Q: What is the target?

A: It is an S23 ribosomal protein from the Parcubacteria group, possibly just one domain of it, and the binder is a nanobody. Every structure and outcome here is computed rather than measured, with each effect based on how a prediction rates the interface.

Q: We begin with these sequences.

Target: MGNIKSFKELKVWQKAHQLAIKIYQITKDFPSEEKFGLTSQIRRAAVSVASNIVEGFRRYSNKASKNFYDISDGSLEELKYQLLLSVELGYIEQNIYNESLNLAEEISKMLHAWSKTQM

Starting nanobody: QVKLQESGGGLVQPGGSLRLSCASSVPIFDFSVMGWYRQAPGKQRELVAGITSLGYTRYADSVKGRFTISRDDAKNTVFLQMNSLTTEDTAVYYCNAFKVIGFIITNYWGQGTQVTVSS

The predicted pose of the binder on its target:
Amino acid sequence: MGNIKSFKELKVWQKAHQLAIKIYQITKDFPSEEKFGLTSQIRRAAVSVASNIVEGFRRYSNKASKNFYDISDGSLEELKYQLLLSVELGYIEQNIYNESLNLAEEISKMLHAWSKTQM
Amino acid sequence: QVKLQESGGGLVQPGGSLRLSCASSVPIFDFSVMGWYRQAPGKQRELVAGITSLGYTRYADSVKGRFTISRDDAKNTVFLQMNSLTTEDTAVYYCNAFKVIGFIITNYWGQGTQVTVSS
């Protein structure tokens, strides 16, 4: 692995970006009454995962970086709950829930591994 | 331990109706979603209809307006009312239920009931 100069080279960010796009696609067909409810909240959580990885990557200290990675991880947990709620409300099917959850779990593992190398 | 038993299948003329029942050996309010899948010869199993513990329903496009899913929690039973049947509806119909334990979906399947629509 060469020198990493941009957050776009981070595998964890690439996966988080992929998840954010997937969430926007999934929620496109959510009921209109959720526009300012679950649709808005789940999209915000998905974007927060990726954006906090970007913030952590640009910090000068490992401690400052870890704080942002912790926020990103918290957003992932929030997103997992919102996905569970979505499948239980019938907004998404089981296969979509499983795919999205598996991606979120993969990101969580990669984020923990990346954060650990910054200590 | 969880057993799902389908009934109500059979032979019917095109344009006819059938009502399928799925009885559960355990309380159905414990499942996140219950529903019906079908598999025609040479085809993959496909979702027909689902109903959540909160009563939200979902239907395959091919059955919308013709089929109605419902639940009776007191009887631990889910029903599929199938109207305006066509030969394309010929399949084995499977009851499905799932619950989420620690974010992991666990599926339960019945043995299936044959529906045959022939002129």

Where is the site?

A: It is a mostly helical surface running from the target's Lys80 to Leu101. The nanobody's CDR3 loop lies against Leu84, Val87, Gln94 and Tyr97 there, CDR1 meets Glu88, and CDR2 reaches Gly90 and Glu93. Numbering is sequential along each chain, not an antibody scheme. Each round mutates the nanobody baseline, meaning the best design so far.

Q: Round one changes tyrosine 56 to valine and phenylalanine 98 to tyrosine. What happens?

A: Tyr56, in CDR2, only grazes the target's Leu89, while Phe98, in CDR3, rests on its Val87 and Gln94. The pair is disfavored by the calculation. No reliable binding arrangement emerges, so there are no new contacts to read, and neither mutation can be singled out.

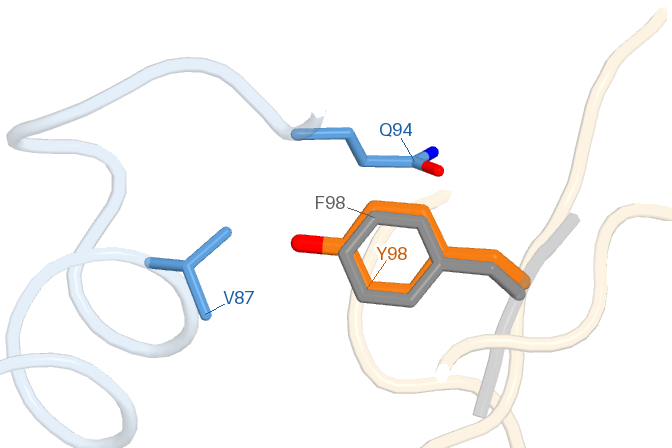
Phenylalanine 98 to tyrosine beside target Val87 and Gln94, with the old side chain gray, the new one orange and target residues blue. The close-ups each come from a single predicted structure, whose polar contacts are dashed; the discussion ignores those that don't recur across predictions.

Q: What about phenylalanine 98 to glutamine with isoleucine 105 to proline?

A: Phe98 covers target Val87 and Gln94, and Ile105, also in CDR3, lies against target Gln94 and Tyr97. The calculation is essentially indifferent, so the baseline stays. Gln98 keeps Gln94 and hydrogen-bonds to target Asn98, while Pro105 touches target Tyr97, Asn98 and Leu101. A few contacts form elsewhere, but the nanobody's Asn107 loses its hydrogen bond to Gln94. Gains and losses may cancel.

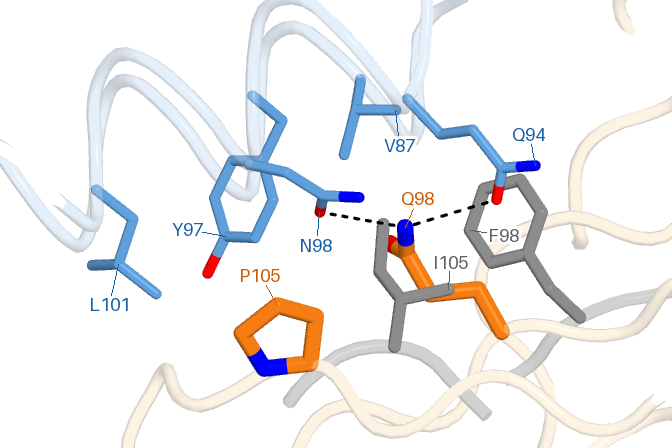
Isoleucine 105 to proline and phenylalanine 98 to glutamine, with target Val87, Gln94, Tyr97, Asn98 and Leu101.

Q: And asparagine 107 to glutamine?

A: Asn107, in CDR3, hydrogen-bonds to target Gln94. The calculation disfavors the mutation and cannot place the nanobody with confidence. Glutamine offers the same amide one carbon farther out, so side-chain length probably matters here.

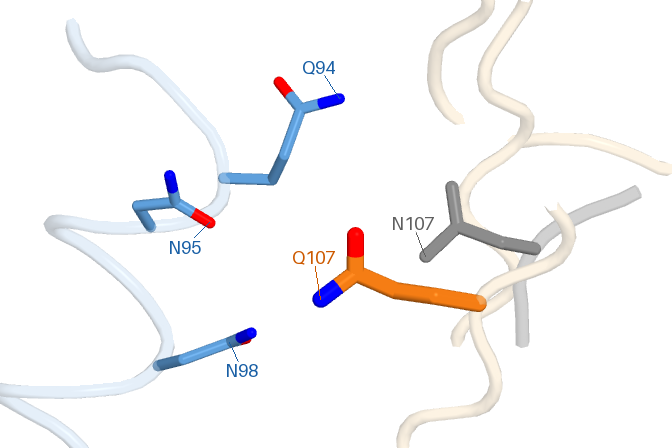
Asparagine 107 to glutamine, with target Gln94, Asn95 and Asn98.

Q: How does tyrosine 56 to serine fare with phenylalanine 98 to isoleucine?

A: Tyr56 brushes target Leu89, and Phe98 sits on target Val87 and Gln94. This combination is disfavored, with no dependable model of the complex. Two aromatic rings go at once, and either loss could be responsible.

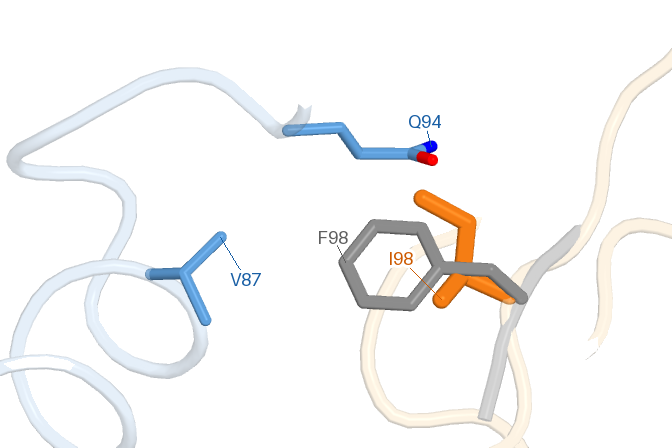
Phenylalanine 98 to isoleucine, laid onto the earlier design's pose, with target Val87 and Gln94.

Q: What does serine 32 to aspartate do?

A: Ser32, in CDR1, lies against target Glu88 and hydrogen-bonds to it. Aspartate is disfavored by the calculation, and the nanobody's placement becomes uncertain. The likely cause is repulsion between two neighboring negative charges.

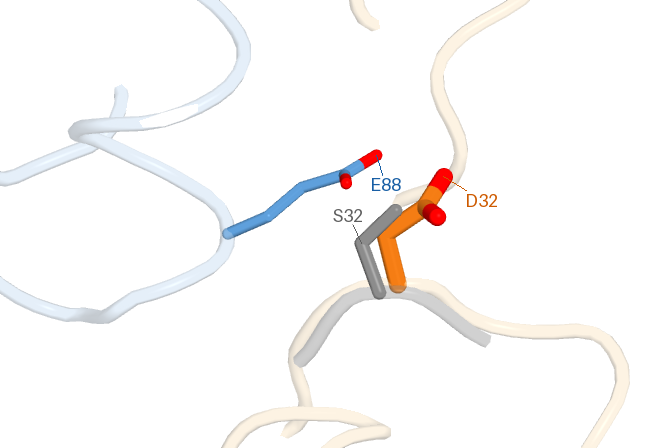
Serine 32 to aspartate beside target Glu88.

Q: And phenylalanine 103 to tyrosine?

A: Phe103, in CDR3, nestles against target Lys80, Leu84 and Leu101, and its backbone hydrogen-bonds to target Tyr97. The mutation is neither favored nor disfavored, and is not kept. Tyr103 retains all of these except Leu101, while the nanobody's Arg58 packs less against target Glu93. The ring seems to do the work, with the hydroxyl adding no net benefit.

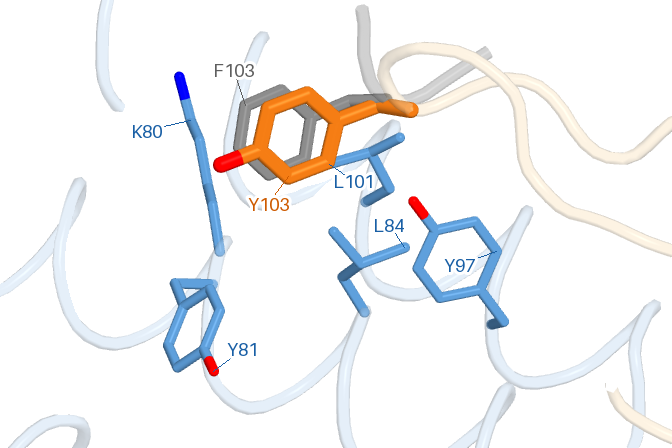
Phenylalanine 103 to tyrosine, with target Lys80, Tyr81, Leu84, Tyr97 and Leu101.

Q: What comes of valine 33 to tyrosine with phenylalanine 98 to glutamine?

A: Val33, in CDR1, hardly reaches target Val87, which Phe98 contacts along with Gln94. The calculation disfavors the pair and finds no convincing complex. Gln98 is tolerated in round two, which casts suspicion on the bulky Tyr33, although Gln98 may depend on having Pro105 alongside.

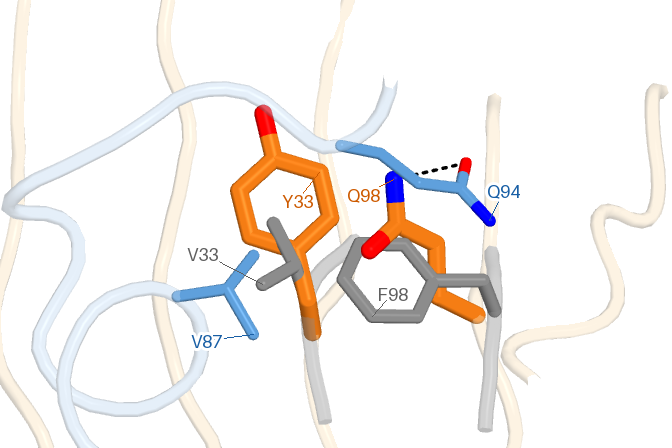
Phenylalanine 98 to glutamine and valine 33 to tyrosine, with target Val87 and Gln94.

Q: Take phenylalanine 103 to isoleucine with isoleucine 105 to glutamate.

A: Phe103 contacts target Lys80, Leu84, Tyr97 and Leu101, and Ile105 leans on target Gln94 and Tyr97. The variant is disfavored, and its position on the target is unresolved. Losing the ring or putting a charge against a largely nonpolar patch could each explain it.

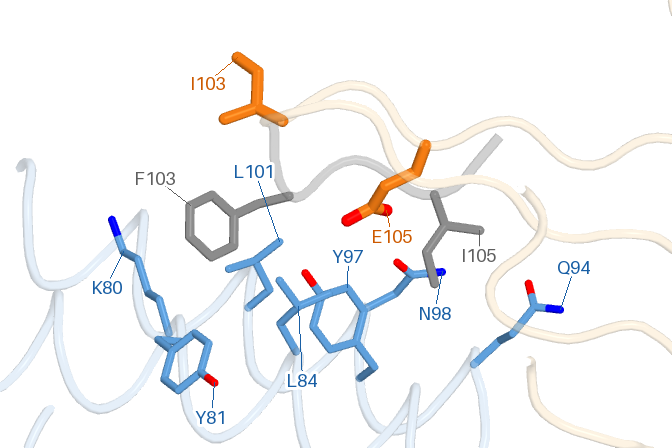
Phenylalanine 103 to isoleucine and isoleucine 105 to glutamate, laid onto the earlier design's pose, with target Lys80, Leu84, Gln94, Tyr97 and Leu101.

Q: What about tyrosine 56 to valine with isoleucine 105 to asparagine?

A: Tyr56 skims target Leu89, and Ile105 rests on target Gln94 and Tyr97. These mutations are disfavored by the calculation, leaving no trustworthy arrangement. Position 105 may prefer a nonpolar side chain, which would fit proline being tolerated, but Val56 also appears in round one and could be the cause.

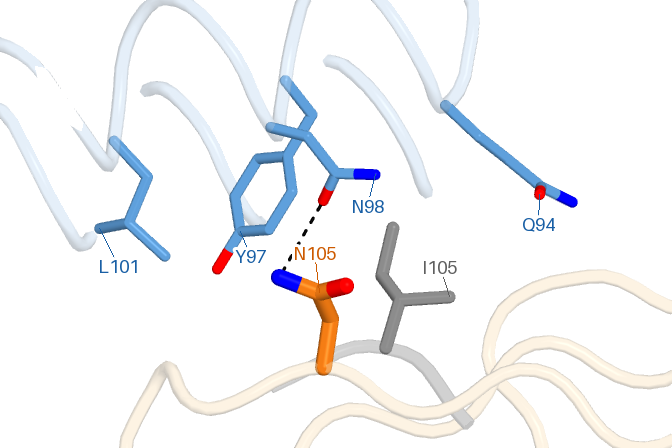
Isoleucine 105 to asparagine, with target Gln94, Tyr97, Asn98 and Leu101.

Q: And serine 32 to alanine with glycine 102 to aspartate?

A: Ser32 touches and hydrogen-bonds to target Glu88, while Gly102, in CDR3, has no lasting target contact. The pair is favored by the calculation and becomes the baseline. Ala32 still packs against Glu88 without the bond, Asp102 makes no stable contact, and the nanobody's Asn96 loses a hydrogen bond to target Gln94. The contacts do not explain the gain, and neither mutation can claim it. A small, uncharged residue appears sufficient at 32.

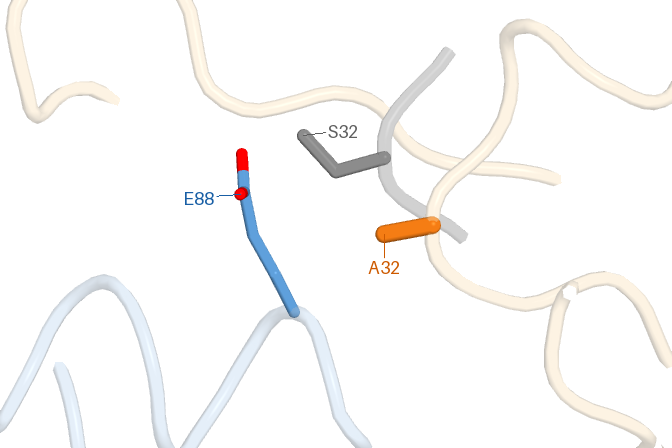
Serine 32 to alanine beside target Glu88.

Q: What does threonine 52 to serine do?

A: Thr52, in CDR2, makes only glancing contact with target Leu89 and Gly90. The calculation favors serine, which joins the baseline. Ser52 packs against Leu89 and hydrogen-bonds to its backbone. The nanobody's Tyr56 now meets target Pro31 and Gly90, and its framework Leu47 reaches target Glu93. Dropping the methyl group probably lets this face settle closer.

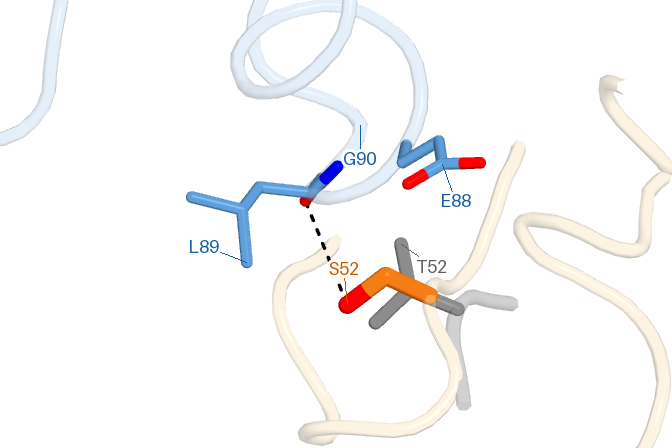
Threonine 52 to serine, with target Glu88, Leu89 and Gly90.

Q: How does phenylalanine 98 to tyrosine fare alone?

A: Phe98 still lies on target Val87 and Gln94. The calculation registers little change, and the baseline stands. Tyr98 keeps both contacts and hydrogen-bonds to the Val87 backbone, but the nanobody's Ser52 loses its bond to target Leu89, apparently an even trade. This points toward Val56 in round one, though the baselines differ.

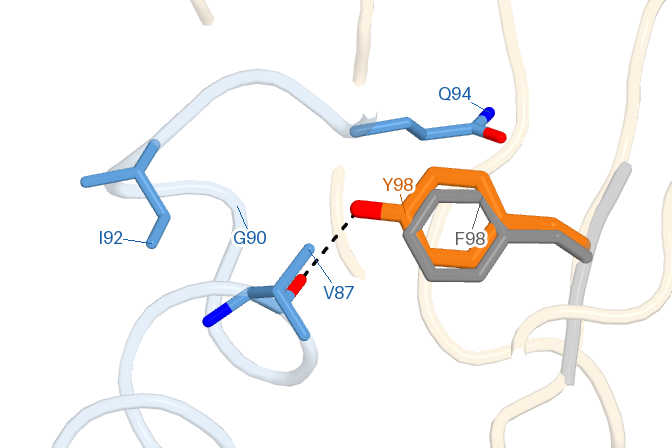
Phenylalanine 98 to tyrosine, with target Val87, Gly90, Ile92 and Gln94.

Q: What about phenylalanine 29 to serine with threonine 106 to isoleucine?

A: Neither Phe29, in CDR1, nor Thr106, in CDR3, touches the target consistently. Together the mutations are favored, and both are carried forward. The new residues make no lasting target contact either, so contacts offer no explanation. An effect on loop shape is possible, from either or both.

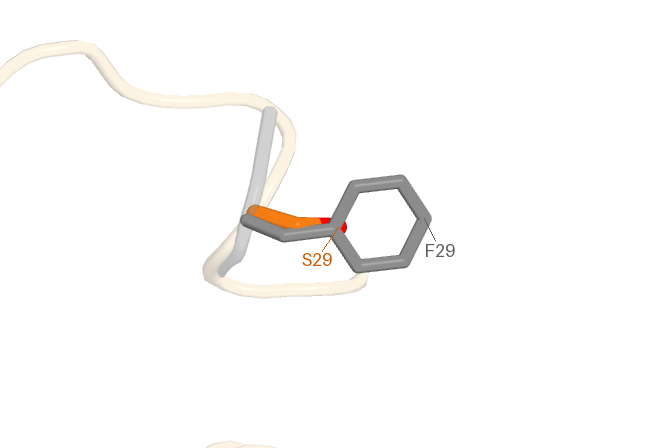
Phenylalanine 29 to serine, with no target residue near enough to draw.

Q: And serine 52 to threonine with asparagine 107 to tyrosine?

A: Ser52 packs on target Leu89 and bonds to its backbone, while Asn107 bonds to target Gln94. The pair is strongly disfavored by the calculation, and no credible complex remains. Threonine undoes an earlier gain, but earlier baselines dock with it, so Tyr107 probably contributes too. Like glutamine, it may be too long for the spot.

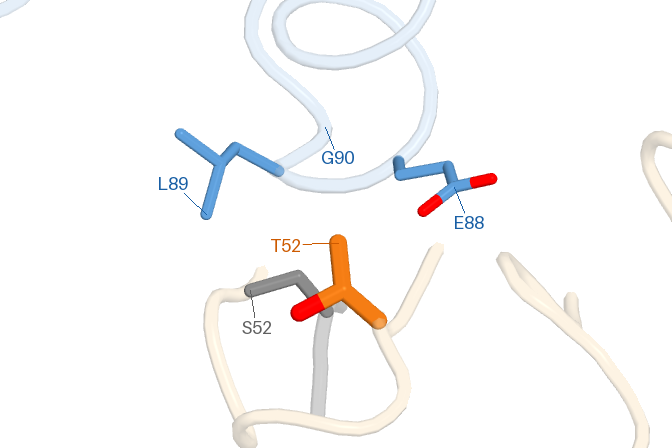
Serine 52 to threonine, with target Glu88, Leu89 and Gly90.

Q: What happens with valine 33 to tyrosine and asparagine 96 to glutamine?

A: Val33 lightly brushes target Val87, Glu88 and Gly90, and Asn96, in CDR3, scarcely touches target Gln94. The calculation disfavors this variant. Tyr33 packs on target Leu89 and Gly90, while Gln96 stays marginal. In the nanobody, Tyr56 shifts from target Pro31 to Leu89 and Arg58 bonds to the Gly90 backbone, but Ser52 loses its hydrogen bond and Leu47 leaves target Glu93. The new ring may displace CDR2, though it is never tested alone.

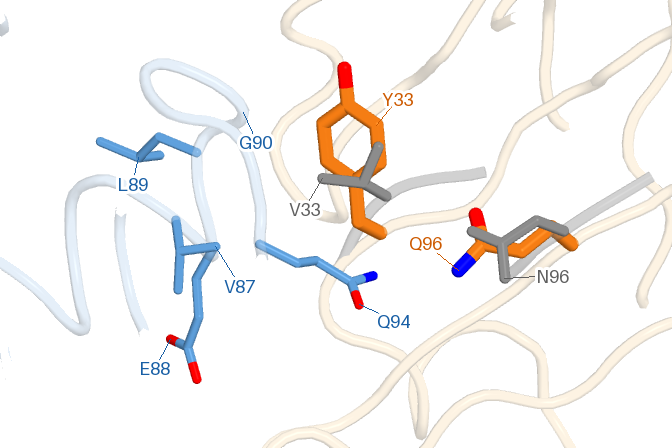
Valine 33 to tyrosine and asparagine 96 to glutamine, with target Val87, Glu88, Leu89, Gly90 and Gln94.

Q: And phenylalanine 98 to tyrosine with phenylalanine 103 to alanine?

A: Phe98 rests on target Val87 and Gln94, and Phe103 engages target Lys80, Leu84, Tyr97 and Leu101. The result is heavily disfavored. Ala103 keeps only Leu84. Tyr98 again bonds to the Val87 backbone and the nanobody's Ile105 gains Val87, but its Ser52 loses target Leu89. Since Tyr98 alone is about neutral in round twelve, the missing ring at 103 is the likely cause.

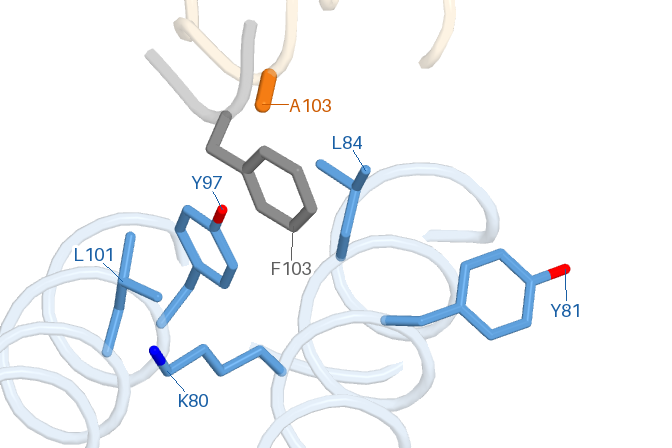
Phenylalanine 103 to alanine, with target Lys80, Tyr81, Leu84, Tyr97 and Leu101.

Q: Which design is best overall?

A: The one from round thirteen, carrying Ser29, Ala32, Ser52, Asp102 and Ile106. The calculation strongly favors it over the start and predicts its interface with confidence.

Final nanobody: QVKLQESGGGLVQPGGSLRLSCASSVPISDFAVMGWYRQAPGKQRELVAGISSLGYTRYADSVKGRFTISRDDAKNTVFLQMNSLTTEDTAVYYCNAFKVIDFIIINYWGQGTQVTVSS

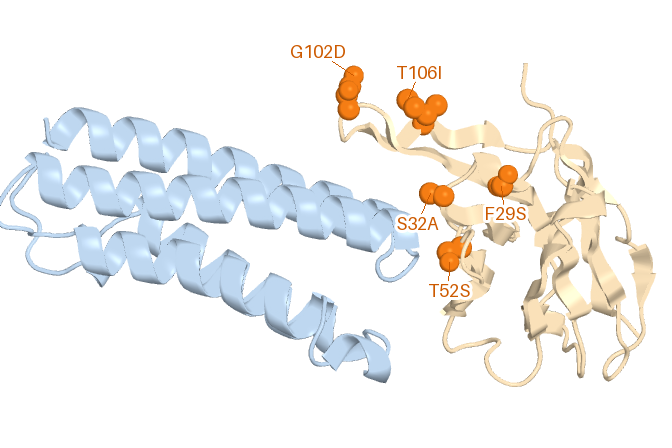
The final complex, with the target pale blue, the nanobody pale orange and the side chains that differ from the start as orange spheres.

Q: What does this target want from a binder?

A: The predictions favor an aromatic ring at nanobody position 103, against target Lys80, Leu84 and Leu101. Phenylalanine or tyrosine suits 98, over target Val87 and Gln94, and a nonpolar residue seems to suit 105, against target Tyr97. They favor the short asparagine at 107 for target Gln94, serine at 52 for the target's Leu89 backbone, and a small uncharged residue at 32 beside target Glu88.

Three other nanobody residues support the modelled interface. Tyr56 covers target Pro31, Gly90 and Tyr91, Arg58 forms a salt bridge with target Glu93, and Val100 packs on target Leu84 and Glu88. The last two are never varied.

The predictions argue against a negative charge at 32, a longer side chain at 107 and a small one at 103. Less certainly, because the mutations come in pairs, they also disfavor bulk at 33, a polar residue at 105 and removing the ring at 56.